# Substitutions in an antibody Fv against a glycine cleavage H protein

The binder, an antibody Fv, covered a surface of strands, loops and helices on the probable glycine cleavage system H protein of Natronomonas pharaonis. This surface mixed many acidic side chains with hydrophobic ones and a lysine. All structures and outcomes here were computed predictions, and none was checked by experiment.

Target sequence: MSFDVPADRRYLESHEWAQPDDDVVRVGITDFAQDELGDIVFVELPSVGDRIEHEAEFGVIESIKAVSDLYAPVSGEVVAVNDDLEDAPELVNDDPFGDGWLLEVEADGDDYESLLTADEYEAQIA

Starting binder: VH: QVELVQSGAEVKKPGESLKISCKGSGYNFKFYAIGWVRQAPGKGLEWMGIIYPPRGTTRYSPSFQGQVTISADKSISTAYLQWSSLKASDTAMYYCARARSYLTPNALDYWGQGTLVTVSS VL: DIALTQPASVSGSPGQSITISCTGTSSDVRGTFVVSWYQQHPGKAPKLMIYENDKRPSGVSNRFSGSKSGNTASLTISGLQAEDEADYYCSSEIRSTRSLVFGGGTKLTVL

Predicted starting complex, target first:
């Protein structure tokens, strides 16, 4: 079985991805993670203005079979959250790297460089 | 191979403190939750709580909240279960166990050999 | 709160199939809860036999199968063997407290 692992972003071992875009970093979970969790029914996210910290919990994701914590790939202030997930949490299953994004942060450290490359993450889930 | 090795059996008196350990190997300890399960002599399994090693977040069964402390030292791949003041009713076998998936921590796939704790005067 | 009820004991003869039940409250078992099964031989740690209702970990014999219907999960052991004699526990998650609960256990005797 093969999962999509885009090369334009980096990954935390707990299956969150971080994609830089200008001054913000977009965060979500991987194709592997959404498959392991099954149908997503609820996502609890921080508010705009909150701070998240590298490798600390920032939210909760619930599927039909589990409740899991979400861990921050980078530290920073939350500047956007995906409000579509309130009514359509299945976007995380359907498009984990696109419309299923979770939040965006203004990263204020260099944690991104410590994250797994796509090749390293792909090796972890192989 | 994934392995969880627990500290040896303990014989204690009521009121004494105790800290038992569970060392993981053969996997990346930082990214798997460790649960603790009690089994009193001749009785069934009781879930006590769980720890997530990256930041040490813990969740306890309501029955054990405030009764024990679960902790971990990820630099040595070790989880701990600790009492500040043991009771005779704490006599039991204590298992540590790894959650099968970081994402779905509701199944425990590898178990330690158990630590027998005997509390008697 | 969730309680998982199992029979205290079941028995079977070598080569037969047996089933062990695990009954929970309707809200705890239906649709939002996942059942796992553990085997425990005397003096040994439990071993995960079934997770996510019907999935087997690597190294678990296909003689072990799981199912769930309504508020009852079942562990079925086909081709019963002497080494299957053990205690069996079901477990499920209480979503509101994010804690696990075990059933009371079932002693399987192979006659």

Binder residues carry the prefix VH or VL, and residues without a prefix belong to the target. Numbering is sequential along each chain and follows no antibody scheme. Each mutant was made from, and compared with, the parent sequence, meaning the best design up to that point.

## VL R95H

Scoring of VL R95H against the target placed it probably below the parent sequence, and it was not kept. In CDR-L3, the arginine had formed a salt bridge with E62, hydrogen bonded to the backbone of S63 and I64, and rested against K65 and A66. Histidine hydrogen bonded to E62 and touched A66 and V67. Being shorter and mostly uncharged, it presumably could not engage the acid and the loop backbone together.

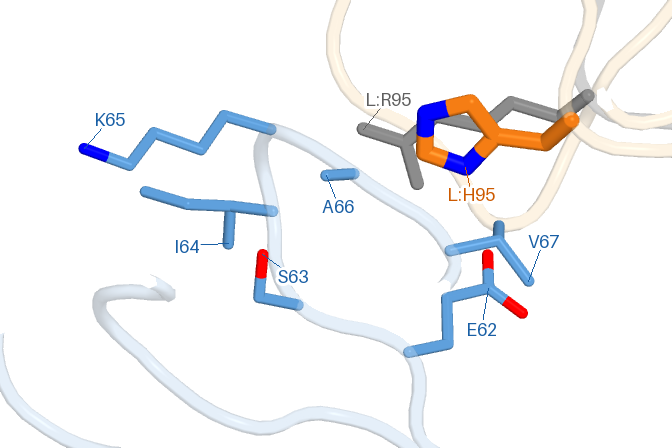
VL R95H beside target residues E62 to V67, with the old side chain in gray, the new one in orange and the target's residues in blue. Each close-up shows one of several predicted models, with close polar atoms joined by dashes; only those that persist from model to model count as bonds in the text.

## VH F31Y

In the prediction, the VH F31Y mutant seemed to bind about as strongly as the parent sequence. The phenylalanine in CDR-H1 had lain against E13, whereas tyrosine lay against Q124. Elsewhere, VH R55 gained a salt bridge with E55 and VH R100 lost its bridge with E36. These exchanges may have cancelled out, and the parent sequence stayed as it was.

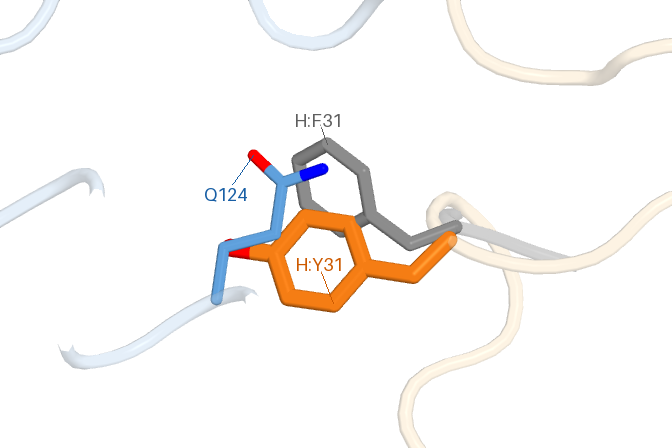
VH F31Y near target Q124, with the old binder laid onto the new pose.

## VH R55Y

Predicted binding with VH R55Y improved. The CDR-H2 arginine had hydrogen bonded to the backbone of H54 and leaned on E55. Tyrosine kept the E55 contact, settled against S14 and Y71, and hydrogen bonded to S14, while nearby VH T57 gained a hydrogen bond to Y71. Despite the neighboring acids, a broad ring with a polar tip apparently suited this spot better than a positive charge. This mutant became the parent sequence.

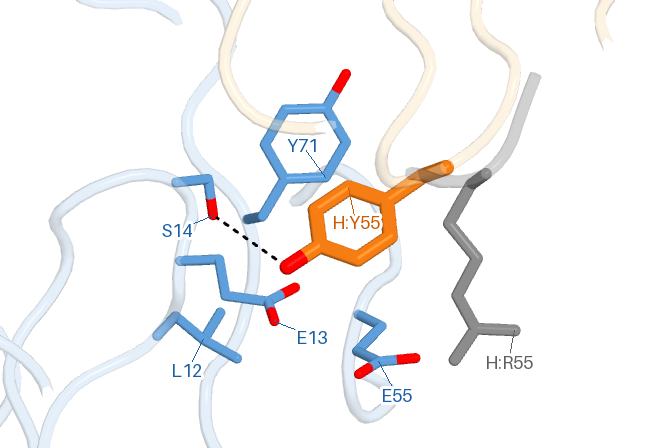
VH R55Y among target S14, E55 and Y71, with the old binder laid onto the new pose.

## VH Y102Q

Scoring put VH Y102Q level with the parent sequence, which was retained. The CDR-H3 tyrosine had rested on S14, while glutamine only grazed E13, S14 and H15. Either the ring contributed little, or new contacts, such as VH L103 against F32, made up for its loss.

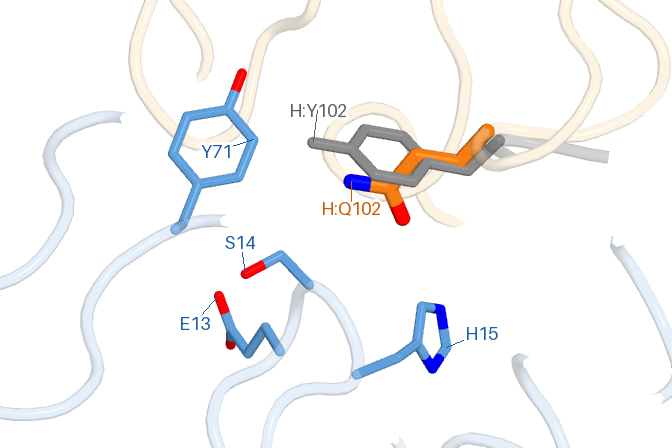
VH Y102Q beside target E13, S14, H15 and Y71.

## VH Y55V

As modelled, the VH Y55V mutant appeared to bind less strongly than the parent sequence. Valine still touched E55 and Y71 but gave up the packing and hydrogen bond with S14, and VH T57 lost its hydrogen bond to Y71. Neither valine nor the original arginine had engaged S14, suggesting that tyrosine's value lay in spanning this patch. Tyrosine stayed.

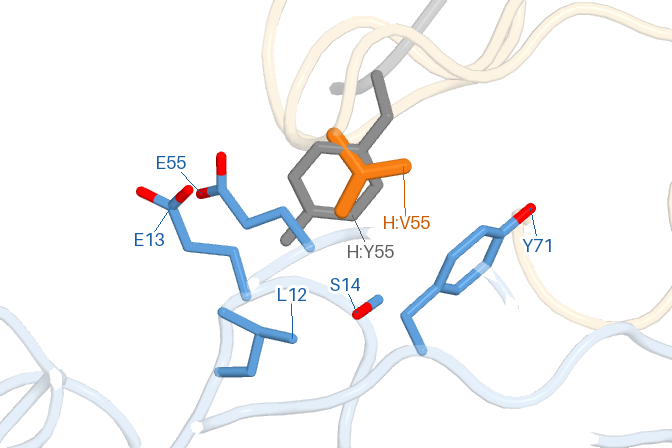
VH Y55V among target S14, E55 and Y71.

## VH R59E with VL R95Q

Predicted binding with VH R59E and VL R95Q worsened greatly, and the binder took up a different pose. VH R59 had formed a salt bridge with D69, but glutamate found no lasting contact. VL R95 had held E62, the backbone of S63 and I64, and V67, whereas glutamine merely brushed K65.

Removing positive charges and adding a negative one probably suited this acidic surface poorly, although the cost could not be divided between the substitutions. Both were discarded.

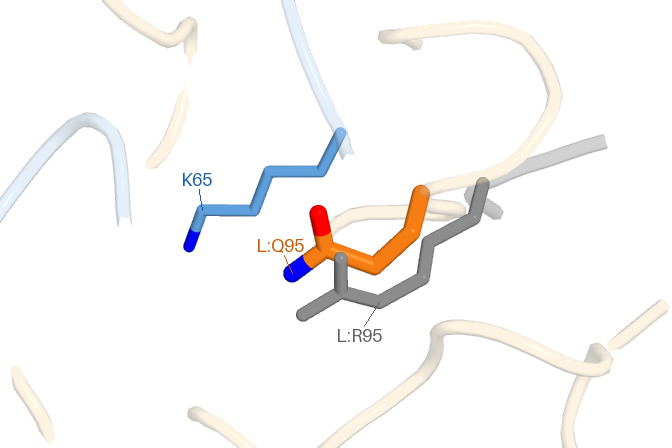
VL R95Q near target K65, with the old binder laid onto the new pose.

## VH F31S with VH T104W

The mutant combining VH F31S and VH T104W scored level with the parent sequence. Serine gave up the phenylalanine's packing against E13 and Q124 and scarcely reached Q124. In CDR-H3, tryptophan kept the threonine's contacts with K65 and A66, lost L37, and added a hydrogen bond to the K65 backbone. The substitutions may each have been neutral or may have offset one another. Neither was carried forward.

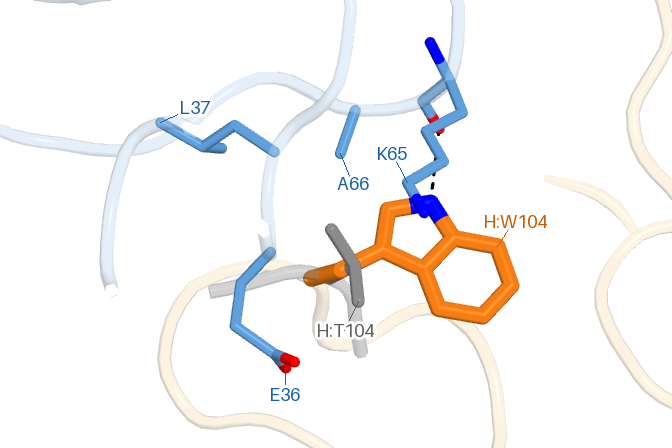
VH T104W beside target E36, L37, K65 and A66.

## VH F31Y in the VH R55Y background

The VH F31Y mutant now seemed, by prediction, to bind more strongly than the parent sequence, and replaced it. Here phenylalanine had touched both E13 and Q124, while tyrosine touched only Q124, so the contacts did not explain the gain. The same substitution had made no clear difference before VH R55Y, suggesting that its effect depended on the surrounding sequence.

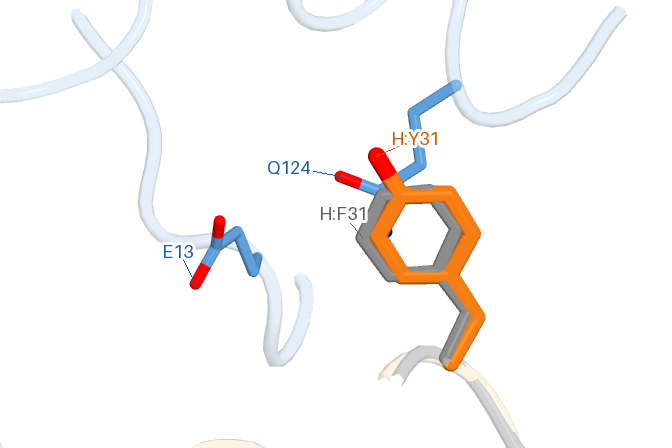
VH F31Y beside target E13 and Q124.

## VL E93I

Computed binding with VL E93I held steady. The CDR-L3 glutamate had only skimmed K65, A66 and V67. Isoleucine sat against A66, and VL R95 gained a hydrogen bond to that residue's backbone. The extra nonpolar contact was perhaps too small to matter, and the substitution was not adopted.

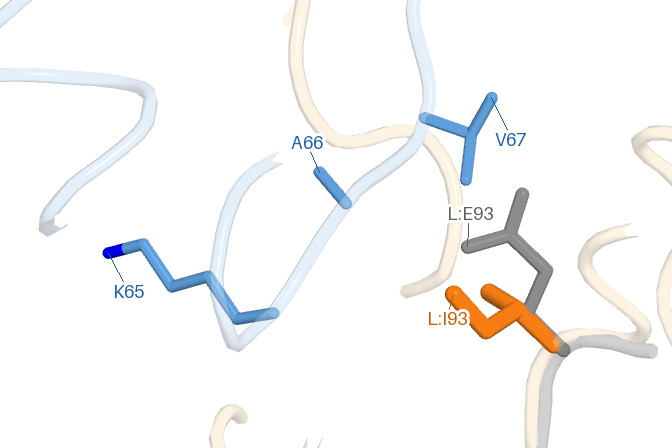
VL E93I beside target K65, A66 and V67.

## VH L103H

Scoring of VH L103H placed it slightly below the parent sequence. The CDR-H3 leucine had nestled among H15, A33, E36 and L37. Histidine kept those neighbors and added a hydrogen bond to E36, but VH T104 lost contact with L37 and VH R59 lost its salt bridges with E57 and D69. The new bond may not have repaid those losses or the cost of burying a polar ring. Leucine was retained.

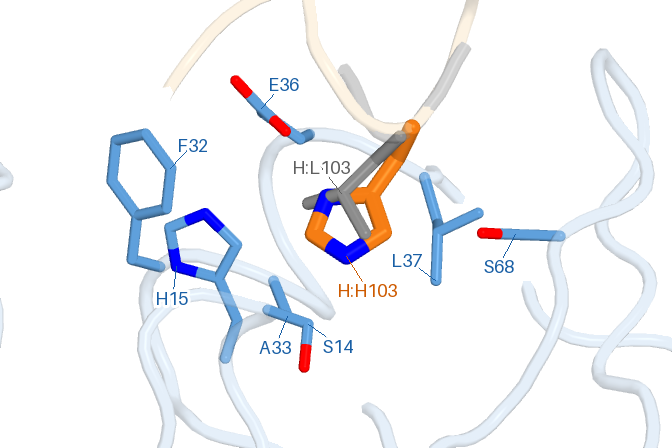
VH L103H among target H15, A33, E36 and L37.

## VH T104I

The modelled VH T104I mutant appeared to bind about as strongly as the parent sequence and was set aside. Isoleucine, branched like threonine but lacking its hydroxyl, stayed against K65 and A66 and lost L37, as tryptophan had. Neither the hydroxyl nor the L37 contact looked essential at this position.

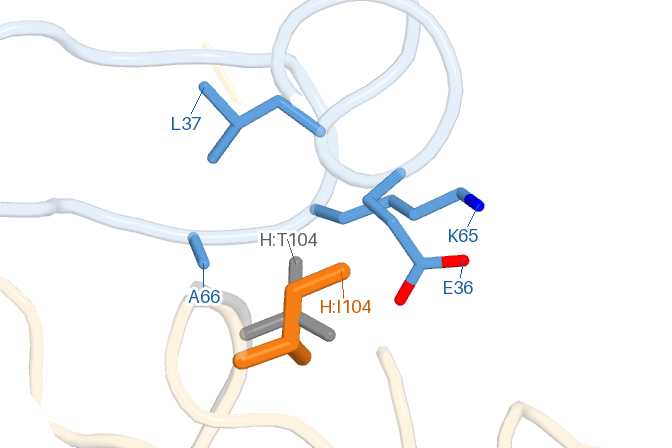
VH T104I beside target E36, L37, K65 and A66.

## VH Y31Q

Predicted binding with VH Y31Q held. Glutamine lay against Q124 as tyrosine had, while elsewhere VH R100 regained its salt bridge with E36 and VH R59 lost its bridge with E57. A ring therefore seemed unnecessary, and a polar side chain long enough to reach Q124 may have sufficed. The parent sequence kept its tyrosine.

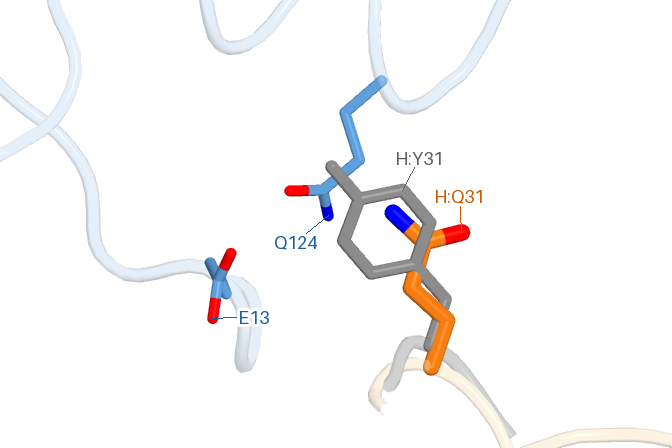
VH Y31Q beside target E13 and Q124.

## VL R98M

Against the target, VL R98M scored slightly below the parent sequence. The CDR-L3 arginine had rested on V67 and formed a salt bridge with D69. Methionine lay along V67, S68 and D69 but had no charge to pair with the aspartate. Its wider packing probably recovered only part of what the bridge had supplied, and arginine stayed.

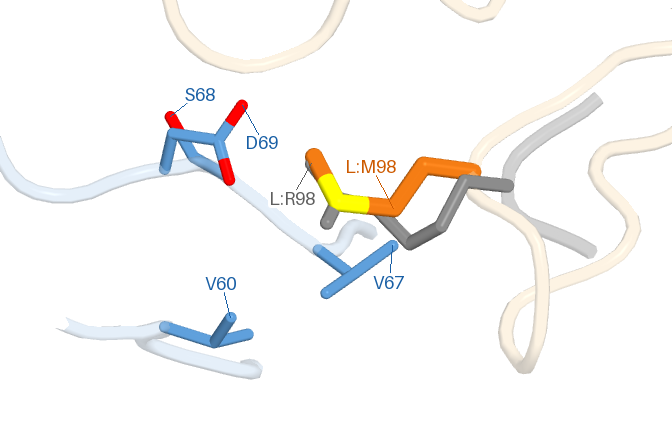
VL R98M beside target V60, V67, S68 and D69.

## VH Y52L

In the prediction, the VH Y52L mutant seemed to bind less strongly than the parent sequence, and it was dropped. Neither side chain made steady contact with the target, so direct contacts did not explain the result. Around the site, VH Y55 and VH Y102 both lost their packing against S14, while VH P54 came to rest on E13 and S14. The tyrosine may have acted indirectly, bracing neighbors in CDR-H2 and CDR-H3.

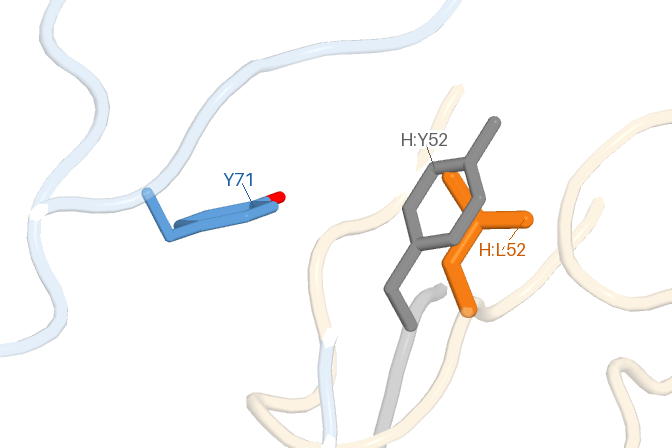
VH Y52L with target Y71.

## VH Y102I

Computed binding with VH Y102I was about unchanged. Isoleucine lost the tyrosine's contact with S14 and only glanced off H15 and S68, while VH Y55 gained contact with L12 and a hydrogen bond to the S14 backbone. Together with the glutamine mutant, this suggested a position tolerant of polar and nonpolar side chains alike. The substitution was not kept.

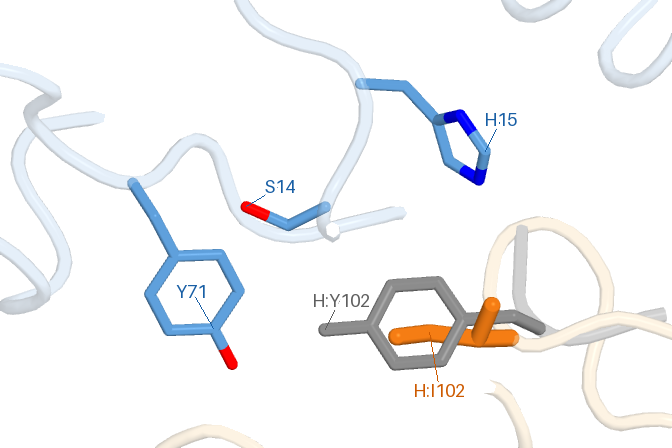
VH Y102I beside target S14, H15 and Y71.

## VH P54L with VL T32Y

Scoring of VH P54L with VL T32Y placed the mutant above the parent sequence, and both substitutions were kept. In CDR-H2, proline had hardly reached E13, whereas leucine fitted against E13 and S14. In CDR-L1, tyrosine exchanged the threonine's hydrogen bonding with the I64 backbone for packing against the hydrophobic V41 and I64. VH Y31 also gained hydrogen bonds to E13 and Q124, and VH Y55 reached L12.

The larger side chains plausibly filled space at separate parts of the interface, but neither was tested alone, so the gain belonged to the pair.

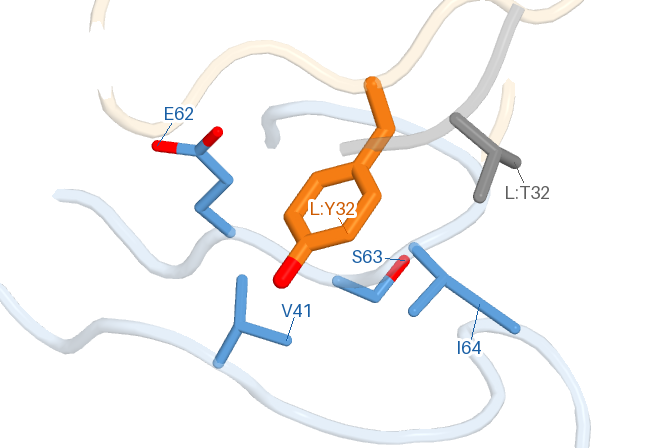
VL T32Y beside target V41, E62, S63 and I64.

## The design with VH F31Y, VH P54L, VH R55Y and VL T32Y

The best design carried these four substitutions. It was predicted to bind far better than the starting binder, and its interface was modelled with confidence.

Final binder: VH: QVELVQSGAEVKKPGESLKISCKGSGYNFKYYAIGWVRQAPGKGLEWMGIIYPLYGTTRYSPSFQGQVTISADKSISTAYLQWSSLKASDTAMYYCARARSYLTPNALDYWGQGTLVTVSS VL: DIALTQPASVSGSPGQSITISCTGTSSDVRGYFVVSWYQQHPGKAPKLMIYENDKRPSGVSNRFSGSKSGNTASLTISGLQAEDEADYYCSSEIRSTRSLVFGGGTKLTVL

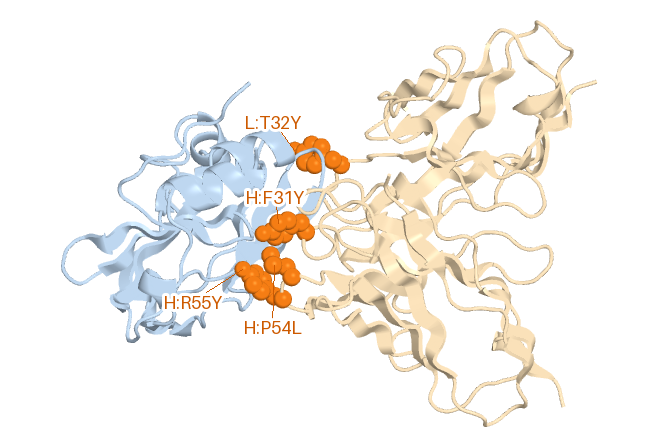
The whole final complex, with the target in pale blue, the binder in pale orange and the side chains that differ from the start as orange spheres.

## What the predictions favored against this target

The predictions favored arginines facing the target's acids: VL R95 at E62 and the adjoining loop backbone, and VL R98 and VH R59 at D69, although VH R59 was never varied alone. Leucine was slightly preferred to histidine at VH 103, among H15, A33, E36 and L37. The target's K65 was held by a salt bridge from VL E52 and a hydrogen bond from VH N106 to its backbone, neither tested by substitution.

Tyrosine was favored at VH 55, where it finally spanned L12, E55 and Y71, and at VH 52, possibly as a support. Once VH Y55 was present, tyrosine or glutamine suited VH 31 beside Q124. Leucine at VH 54 and tyrosine at VL 32 were favored as a pair, the first against E13 and S14 and the second against V41 and I64. VH 102, VH 104 and VL 93 tolerated the replacements tried.

The predictions argued against trading the tyrosines at VH 52 and VH 55 for smaller aliphatic side chains, and against removing the arginines at VL 95 and VL 98. Most of all, they disfavored losing VL R95 while also putting an acid at VH 59, opposite D69.